An exposed strand is an awkward thing to bind: its free backbone groups already have water as a partner, and the surrounding side chains mix grease with charge. This site on mouse interleukin-1 alpha poses that problem across several strands and loops.

Target sequence: SAPYTYQSDLRYKLMKLVRQKFVMNDSLNQTIYQDVDKHYLSTTWLNDLQQEVKFDMYAYSSGGDDSKYPVTLKISDSQLFVSAQGEDQPVLLKELPETPKLITGSETDLIFFWKSINSKNYFTSAAYPELFIATKEQSRVHLARGLPSMTDFQIS

Starting minibinder, 67 residues: MKRYVLTKEDKEILKNASDEESSPIIKVMRDFLNMLDQPSNGDIVAEFDDDEEYEEFVRFLEKKKKQ

Computed backbone of the complex, before any changes:
């Protein structure tokens, strides 16, 4: 057999750095839980640990310039990944057979750029630049540019 | 697939890794850990699909723990 390596789109094979079973709370101190429609995430001032979702974070490398830190976000103990859908659209939970090893093209909706500033955490969408994972009072988690939606989270 | 749960010592080693001593895998993990402004409550787990990358990662940590 002939070993052949394709090099035109060089990528690091990044070992996944996974932060697991963490909670995200918005700046209104709301809890994120899975909506009645299990494809969406919602927020409320409900302190019920049975309804609170926990997340796993997987780190990716773009092989490019790197003021940005690409991640995917998955609901812990599931294969449901957070997917950007567009401005003012709720994020969608997409079920995947496994954590993607390579994300390109149409799967870019799964990539968010994580940034941590002064203990606040922000997630911008790779598919929809300038848009953040965001919340409002007792709303579905969605994408927005900023106010009136809140875009900063505490991770714990 | 191999999983490695980072200890506090592992995190400190990785955060302080120099460019001269570090493979690309170590540099990415260093940069990820240094982006965290505050200690977090969640576990940080590295997952490896490639046994050679896993062994390189473990050897780096073991070497540093002996220094």
């Amino acid at each position: 057999s002939a070993p052949y390596t394709y090099q035109s789109d060089l990528r690091y094979k990044l070992m996944k750095l996974v932060r697991q079973k963490f909670v995200m709370n918005d700046s209104l101190n709301q809890t994120i839980y899975q909506d009645v429609d299990k494809h969406y995430l919602s927020t409320t001032w409900l302190n019920d640990l049975q309804q609170e979702v926990k997340f796993d974070m997987y780190a990716y490398s773009s092989g490019g310039d790197d003021s940005k830190y690409p991640v995917t976000l998955k609901i812990s103990d599931s294969q449901l990944f957070v997917s950007a859908q567009g401005e003012d659209q709720p994020v969608l939970l997409k079920e995947l057979p496994e954590t993607p090893k390579l994300i390109t093209g149409s799967e870019t909706d799964l990539i968010f750029f994580w940034k941590s500033i002064n203990s606040k955490n922000y997630f911008t969408s790779a598919a929809y630049p300038e848009l953040f994972i965001a919340t409002k009072e007792q709303s579905r988690v969605h994408l927005a540019r900023g106010l009136p939606s809140m875009t900063d989270f505490q991770i714990s | 697939m191999k999983r490695y749960v980072l200890t506090k010592e592992d995190k400190e080693i990785l955060k302080n890794a120099s460019d001269e001593e570090s493979s690309p895998i170590i540099k990415v993990m260093r940069d990820f850990l240094n982006m965290l402004d505050q200690p977090s409550n969640g576990d940080i787990v590295a997952e490896f699909d490639d046994d050679e990358e896993y062994e390189e990662f473990v050897r780096f940590l073991e070497k540093k723990k002996k220094q």

All structures here are modelled, and every verdict on binding is predicted from them rather than measured. Each trial makes swaps in the parent, the best design so far. The first parent has no reliable placement on the target.

## Trial 1

Q: What follows from aspartate in place of the binder's Gln38 and leucine in place of Gly42?

A: Predicted binding stays equally poor. With or without these loop swaps, the binder finds no convincing pose, so the parent stands.

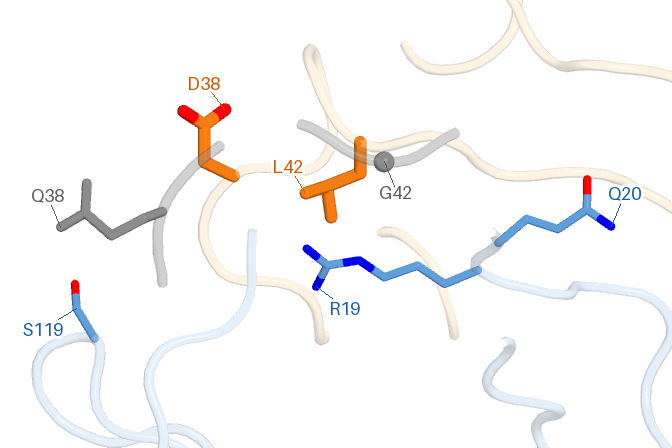
Aspartate in place of Gln38 and leucine in place of Gly42, with old side chains gray, new ones orange, and target Arg19, Gln20 and Ser119 blue. The close-ups each come from a single predicted structure, whose polar contacts are dashed; the text counts only contacts that most of the models share.

## Trial 2

Q: How does leucine in place of Phe48, on the binder's second strand, fare?

A: The design is expected to be a far stronger binder and becomes the parent. It now docks credibly, yet Leu48 makes no lasting target contact, suggesting an indirect effect.

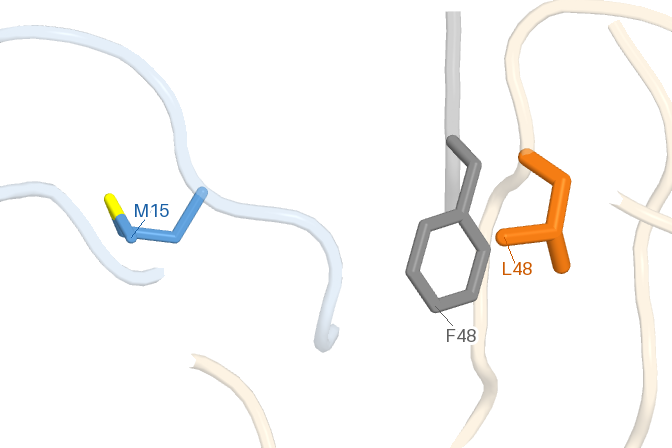
Leucine in place of Phe48, shown with target Met15.

## Trial 3

Q: What about methionine in place of loop residue Leu36, with tyrosine in place of Phe60 in the third helix?

A: Predicted binding hardly changes, and neither swap is kept. Met36 touches target Arg19 as well as Trp114, which leucine already reaches, while position 60 stays off the interface. Elsewhere, packing gained on target Val71, Lys115 and Ser116 may be offset by losses at Leu17 and Arg19.

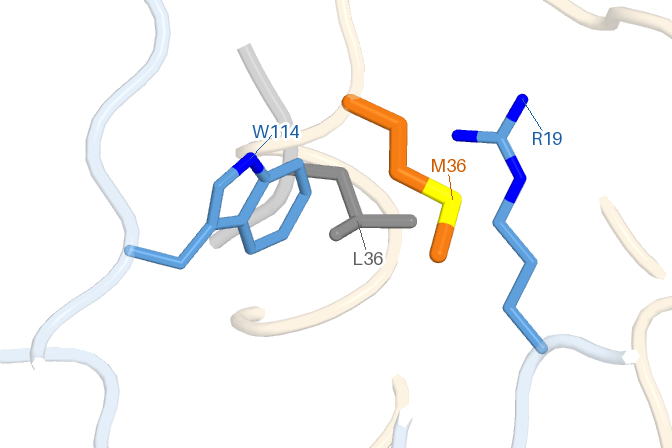
Methionine in place of Leu36, with target Arg19 and Trp114.

## Trial 4

Q: What comes of valine in place of Met35, tryptophan in place of Ser40 and tyrosine in place of Glu47?

A: Together they are predicted to diminish binding sharply, and are dropped. The pose becomes uncertain. In the parent, helical Met35 rests on target Tyr69, strand residue Glu47 pairs backbones with target Lys16 and touches Val18, and loop residue Ser40 has no steady partner. No swap can be blamed individually.

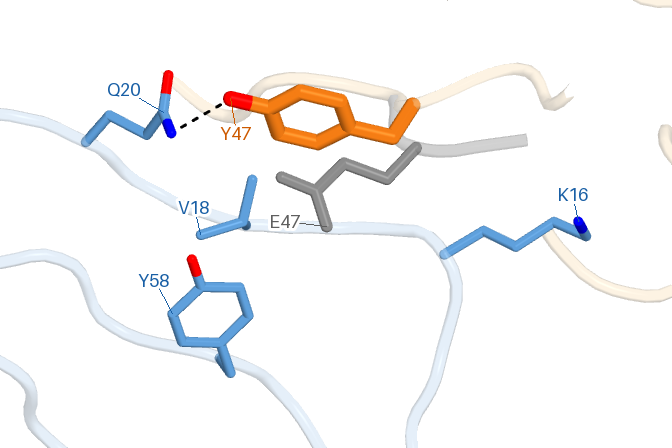
Tyrosine in place of Glu47, with target Lys16, Val18, Gln20 and Tyr58.

## Trial 5

Q: Does lysine in place of Glu20, reversing a charge in a binder loop, matter?

A: Binding is expected to stay about level, so the parent remains. Neither side chain engages the target, which probably explains the indifference.

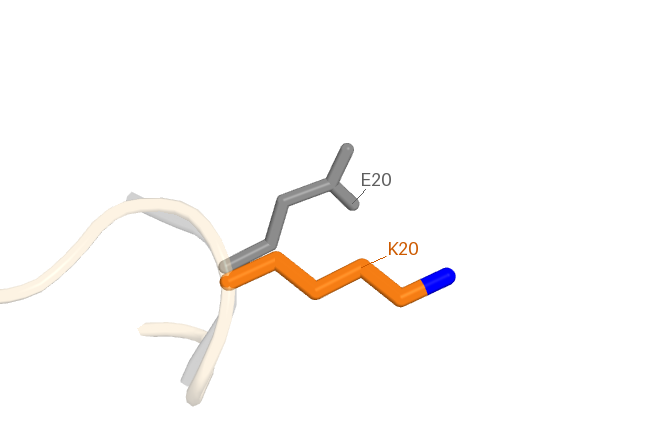
Lysine in place of Glu20, with the old binder overlaid on the new pose and no target residue nearby.

## Trial 6

Q: What does tyrosine in place of Phe60 do alone?

A: It is predicted to boost binding and is carried forward. The swap adds a hydroxyl to the third helix, but neither ring holds a target contact, so the interface offers no explanation.

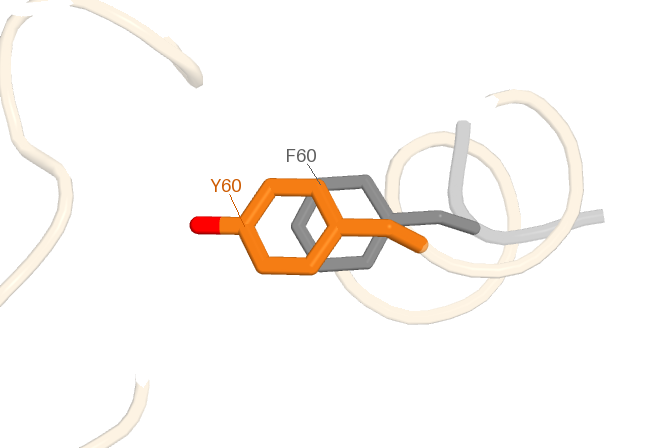
Tyrosine in place of Phe60, with no target residue close enough to draw.

## Trial 7

Q: How do threonine in place of Ile25, in the second helix, and methionine in place of Leu36 perform?

A: A stronger binder is expected, and both swaps stay. Position 25 still lies against target Lys16, and position 36 against target Arg19 and Trp114. Binder Asp37 gains a hydrogen bond to target Ser119, which may help, although neither swap earns sole credit.

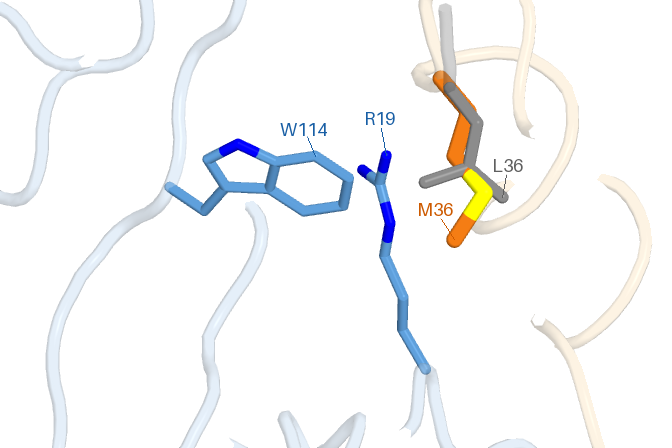
Methionine in place of Leu36, beside target Arg19 and Trp114.

## Trial 8

Q: What happens with phenylalanine in place of Met35, in the second helix?

A: This design is expected to be a much weaker binder and is discarded. Methionine nestles against target Tyr69 and Trp114, whereas phenylalanine leaves no dependable pose. A rigid ring may not fit where a flexible chain does.

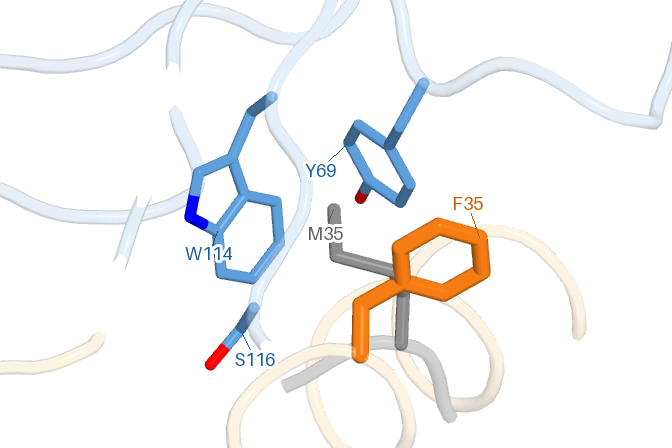
Phenylalanine in place of Met35, with target Tyr69, Trp114 and Ser116.

## Trial 9

Q: What results from leucine in place of Met1, glutamate in place of Asn41 and phenylalanine in place of Leu48?

A: The trio is predicted to boost binding greatly, giving a new parent. Loop positions 1 and 41 remain without steady contacts, and either residue at 48 touches target Lys16. Binder Phe32 trades target Met57 for Tyr69, Pro70 and Val71, perhaps a snugger hydrophobic seat, while binder Asp49 loses its salt bridge to target Lys16. Phenylalanine's return suggests that the preference at 48 depends on context, or that the other swaps outweigh it.

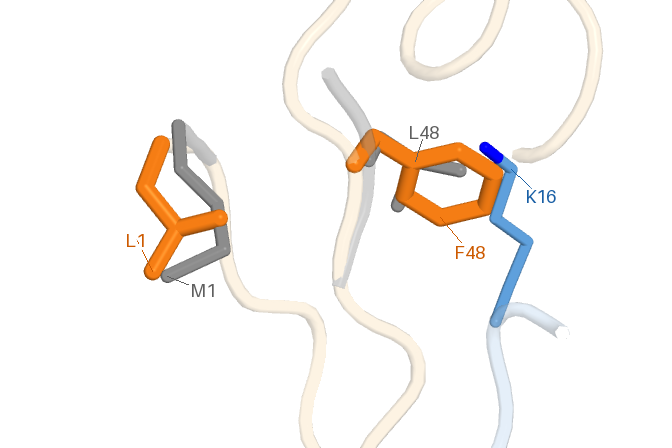
Phenylalanine in place of Leu48 and leucine in place of Met1, with target Lys16.

## Trial 10

Q: In the first helix, what do methionine in place of Lys11 and isoleucine in place of Leu14 do?

A: The result is expected to be a stronger binder, so both are retained. Contacts do not explain why: neither position engages the target before or after, and binder Asp37 stops packing against target Ser119.

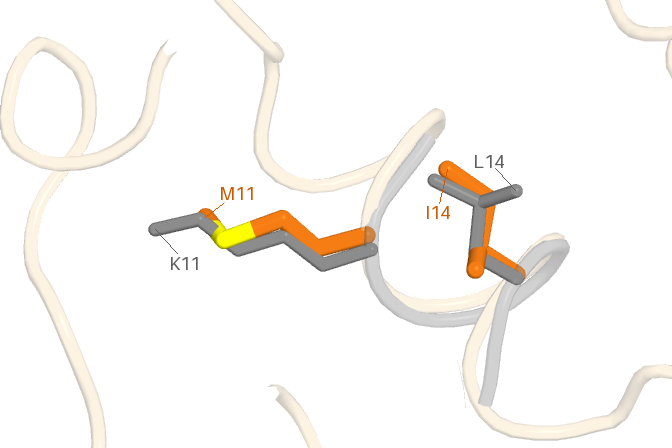
Methionine in place of Lys11 and isoleucine in place of Leu14, with no target residue in range.

## Trial 11

Q: How does the binder respond to glycine in place of Ser18, serine in place of Met36 and asparagine in place of Asp43, all in loops?

A: These swaps are predicted to diminish binding severely, and the parent stays. Ser36 only grazes target Arg19 and Trp114, and binder Met29 and Phe32 lose hold of target Leu17. Asn43 keeps the backbone pairing with target Gln20 and adds hydrogen bonds to the target backbone at Gln20 and Lys21, while position 18 remains unengaged. Lost nonpolar packing plausibly outweighs the new contacts, though no swap is isolated.

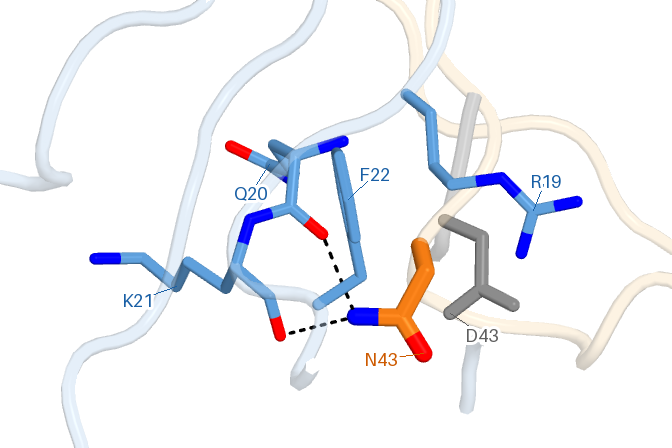
Asparagine in place of Asp43, with target Arg19, Gln20, Lys21 and Phe22.

## Trial 12

Q: What is the effect of asparagine in place of Met35?

A: A comparable binder is expected, and methionine stays. Asparagine still touches target Tyr69 and Trp114, gives up packing on Lys115 and Ser116, and hydrogen-bonds to the target backbone at Trp114 and Ser116. The polar bonds may repay the lost packing.

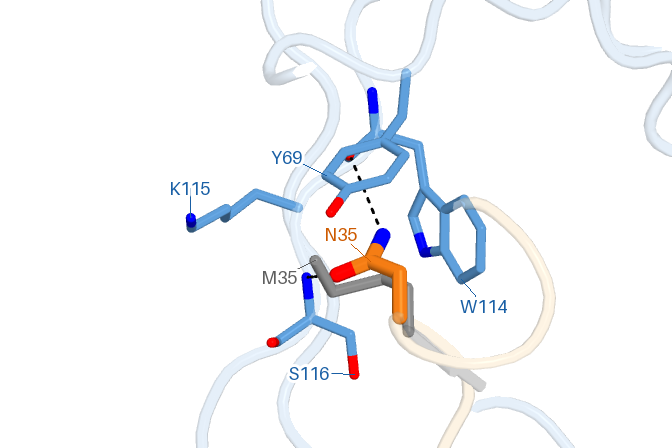
Asparagine in place of Met35, with target Tyr69, Trp114, Lys115 and Ser116.

## Trial 13

Q: And leucine in place of Val45, on the second strand?

A: Predicted binding is about the same, leaving the parent unchanged. Both residues pair backbones with target Val18 and lean on Gln20, so extra length seems to add little. Binder Arg3 loses its hydrogen bond to target Gln20.

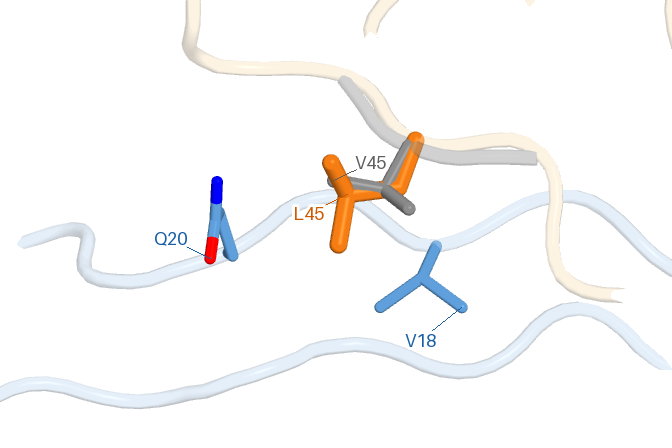
Leucine in place of Val45, with target Val18 and Gln20.

## Trial 14

Q: How does leucine in place of Arg3, on the first strand, fare?

A: It is expected to give a weaker binder and is not kept. Leucine cannot supply arginine's hydrogen bond to target Gln20 and finds no substitute contact. That bond also disappears in trial 13 without evident cost, so arginine may contribute in other ways.

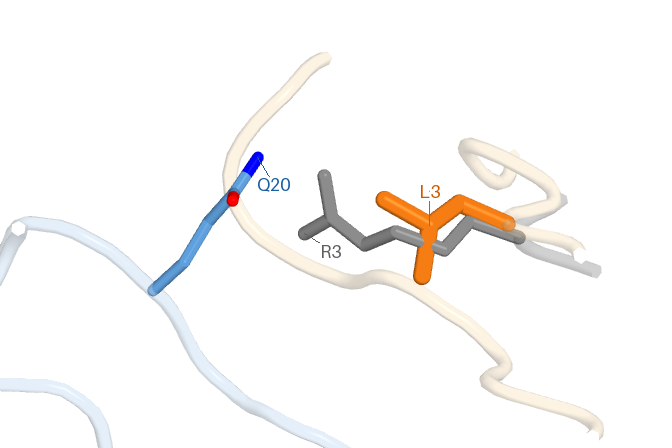
Leucine in place of Arg3, with target Gln20.

## What the target wants

The best design comes from trial 10. It has a confidently modelled interface and is expected to be a far stronger binder than the start.

Final sequence: LKRYVLTKEDMEIIKNASDEESSPTIKVMRDFLNMMDQPSEGDIVAEFDDDEEYEEFVRYLEKKKKQ

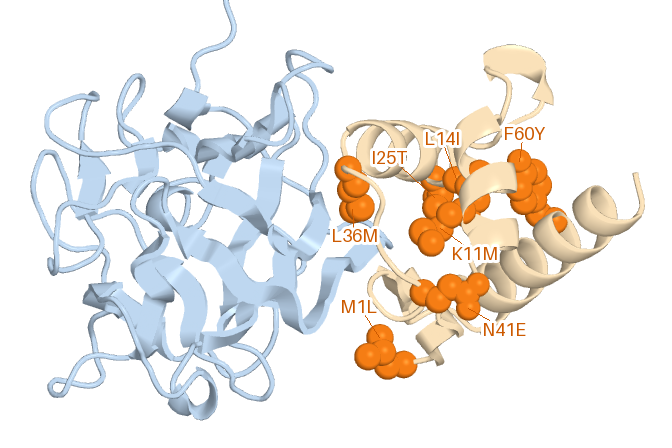
The final complex, with the target pale blue, the binder pale orange, and side chains that differ from the start as orange spheres.

The predictions favor backbone pairing beside a hydrophobic patch. Binder Asp43, Val45 and Glu47 pair with target Gln20, Val18 and Lys16, respectively, with valine or leucine serving at 45. Nonpolar Met29, Leu33 and Ile44 cover target Leu17, while aromatic Phe32 and flexible Met35 and Met36 gather around target Trp114.

At the rim, the modelled partners are polar: binder Arg3 and Asp37 hydrogen-bond to target Gln20 and Ser119, and binder Asp49 and Glu53 form salt bridges with target Lys101 and Lys16. Away from the interface, tyrosine is favored at binder position 60.

The predictions accept methionine or asparagine at binder position 35, but disfavor phenylalanine there and leucine at 3. Valine at 35, serine at 36 and tyrosine at 47 are also suspect, though each appears only alongside other swaps.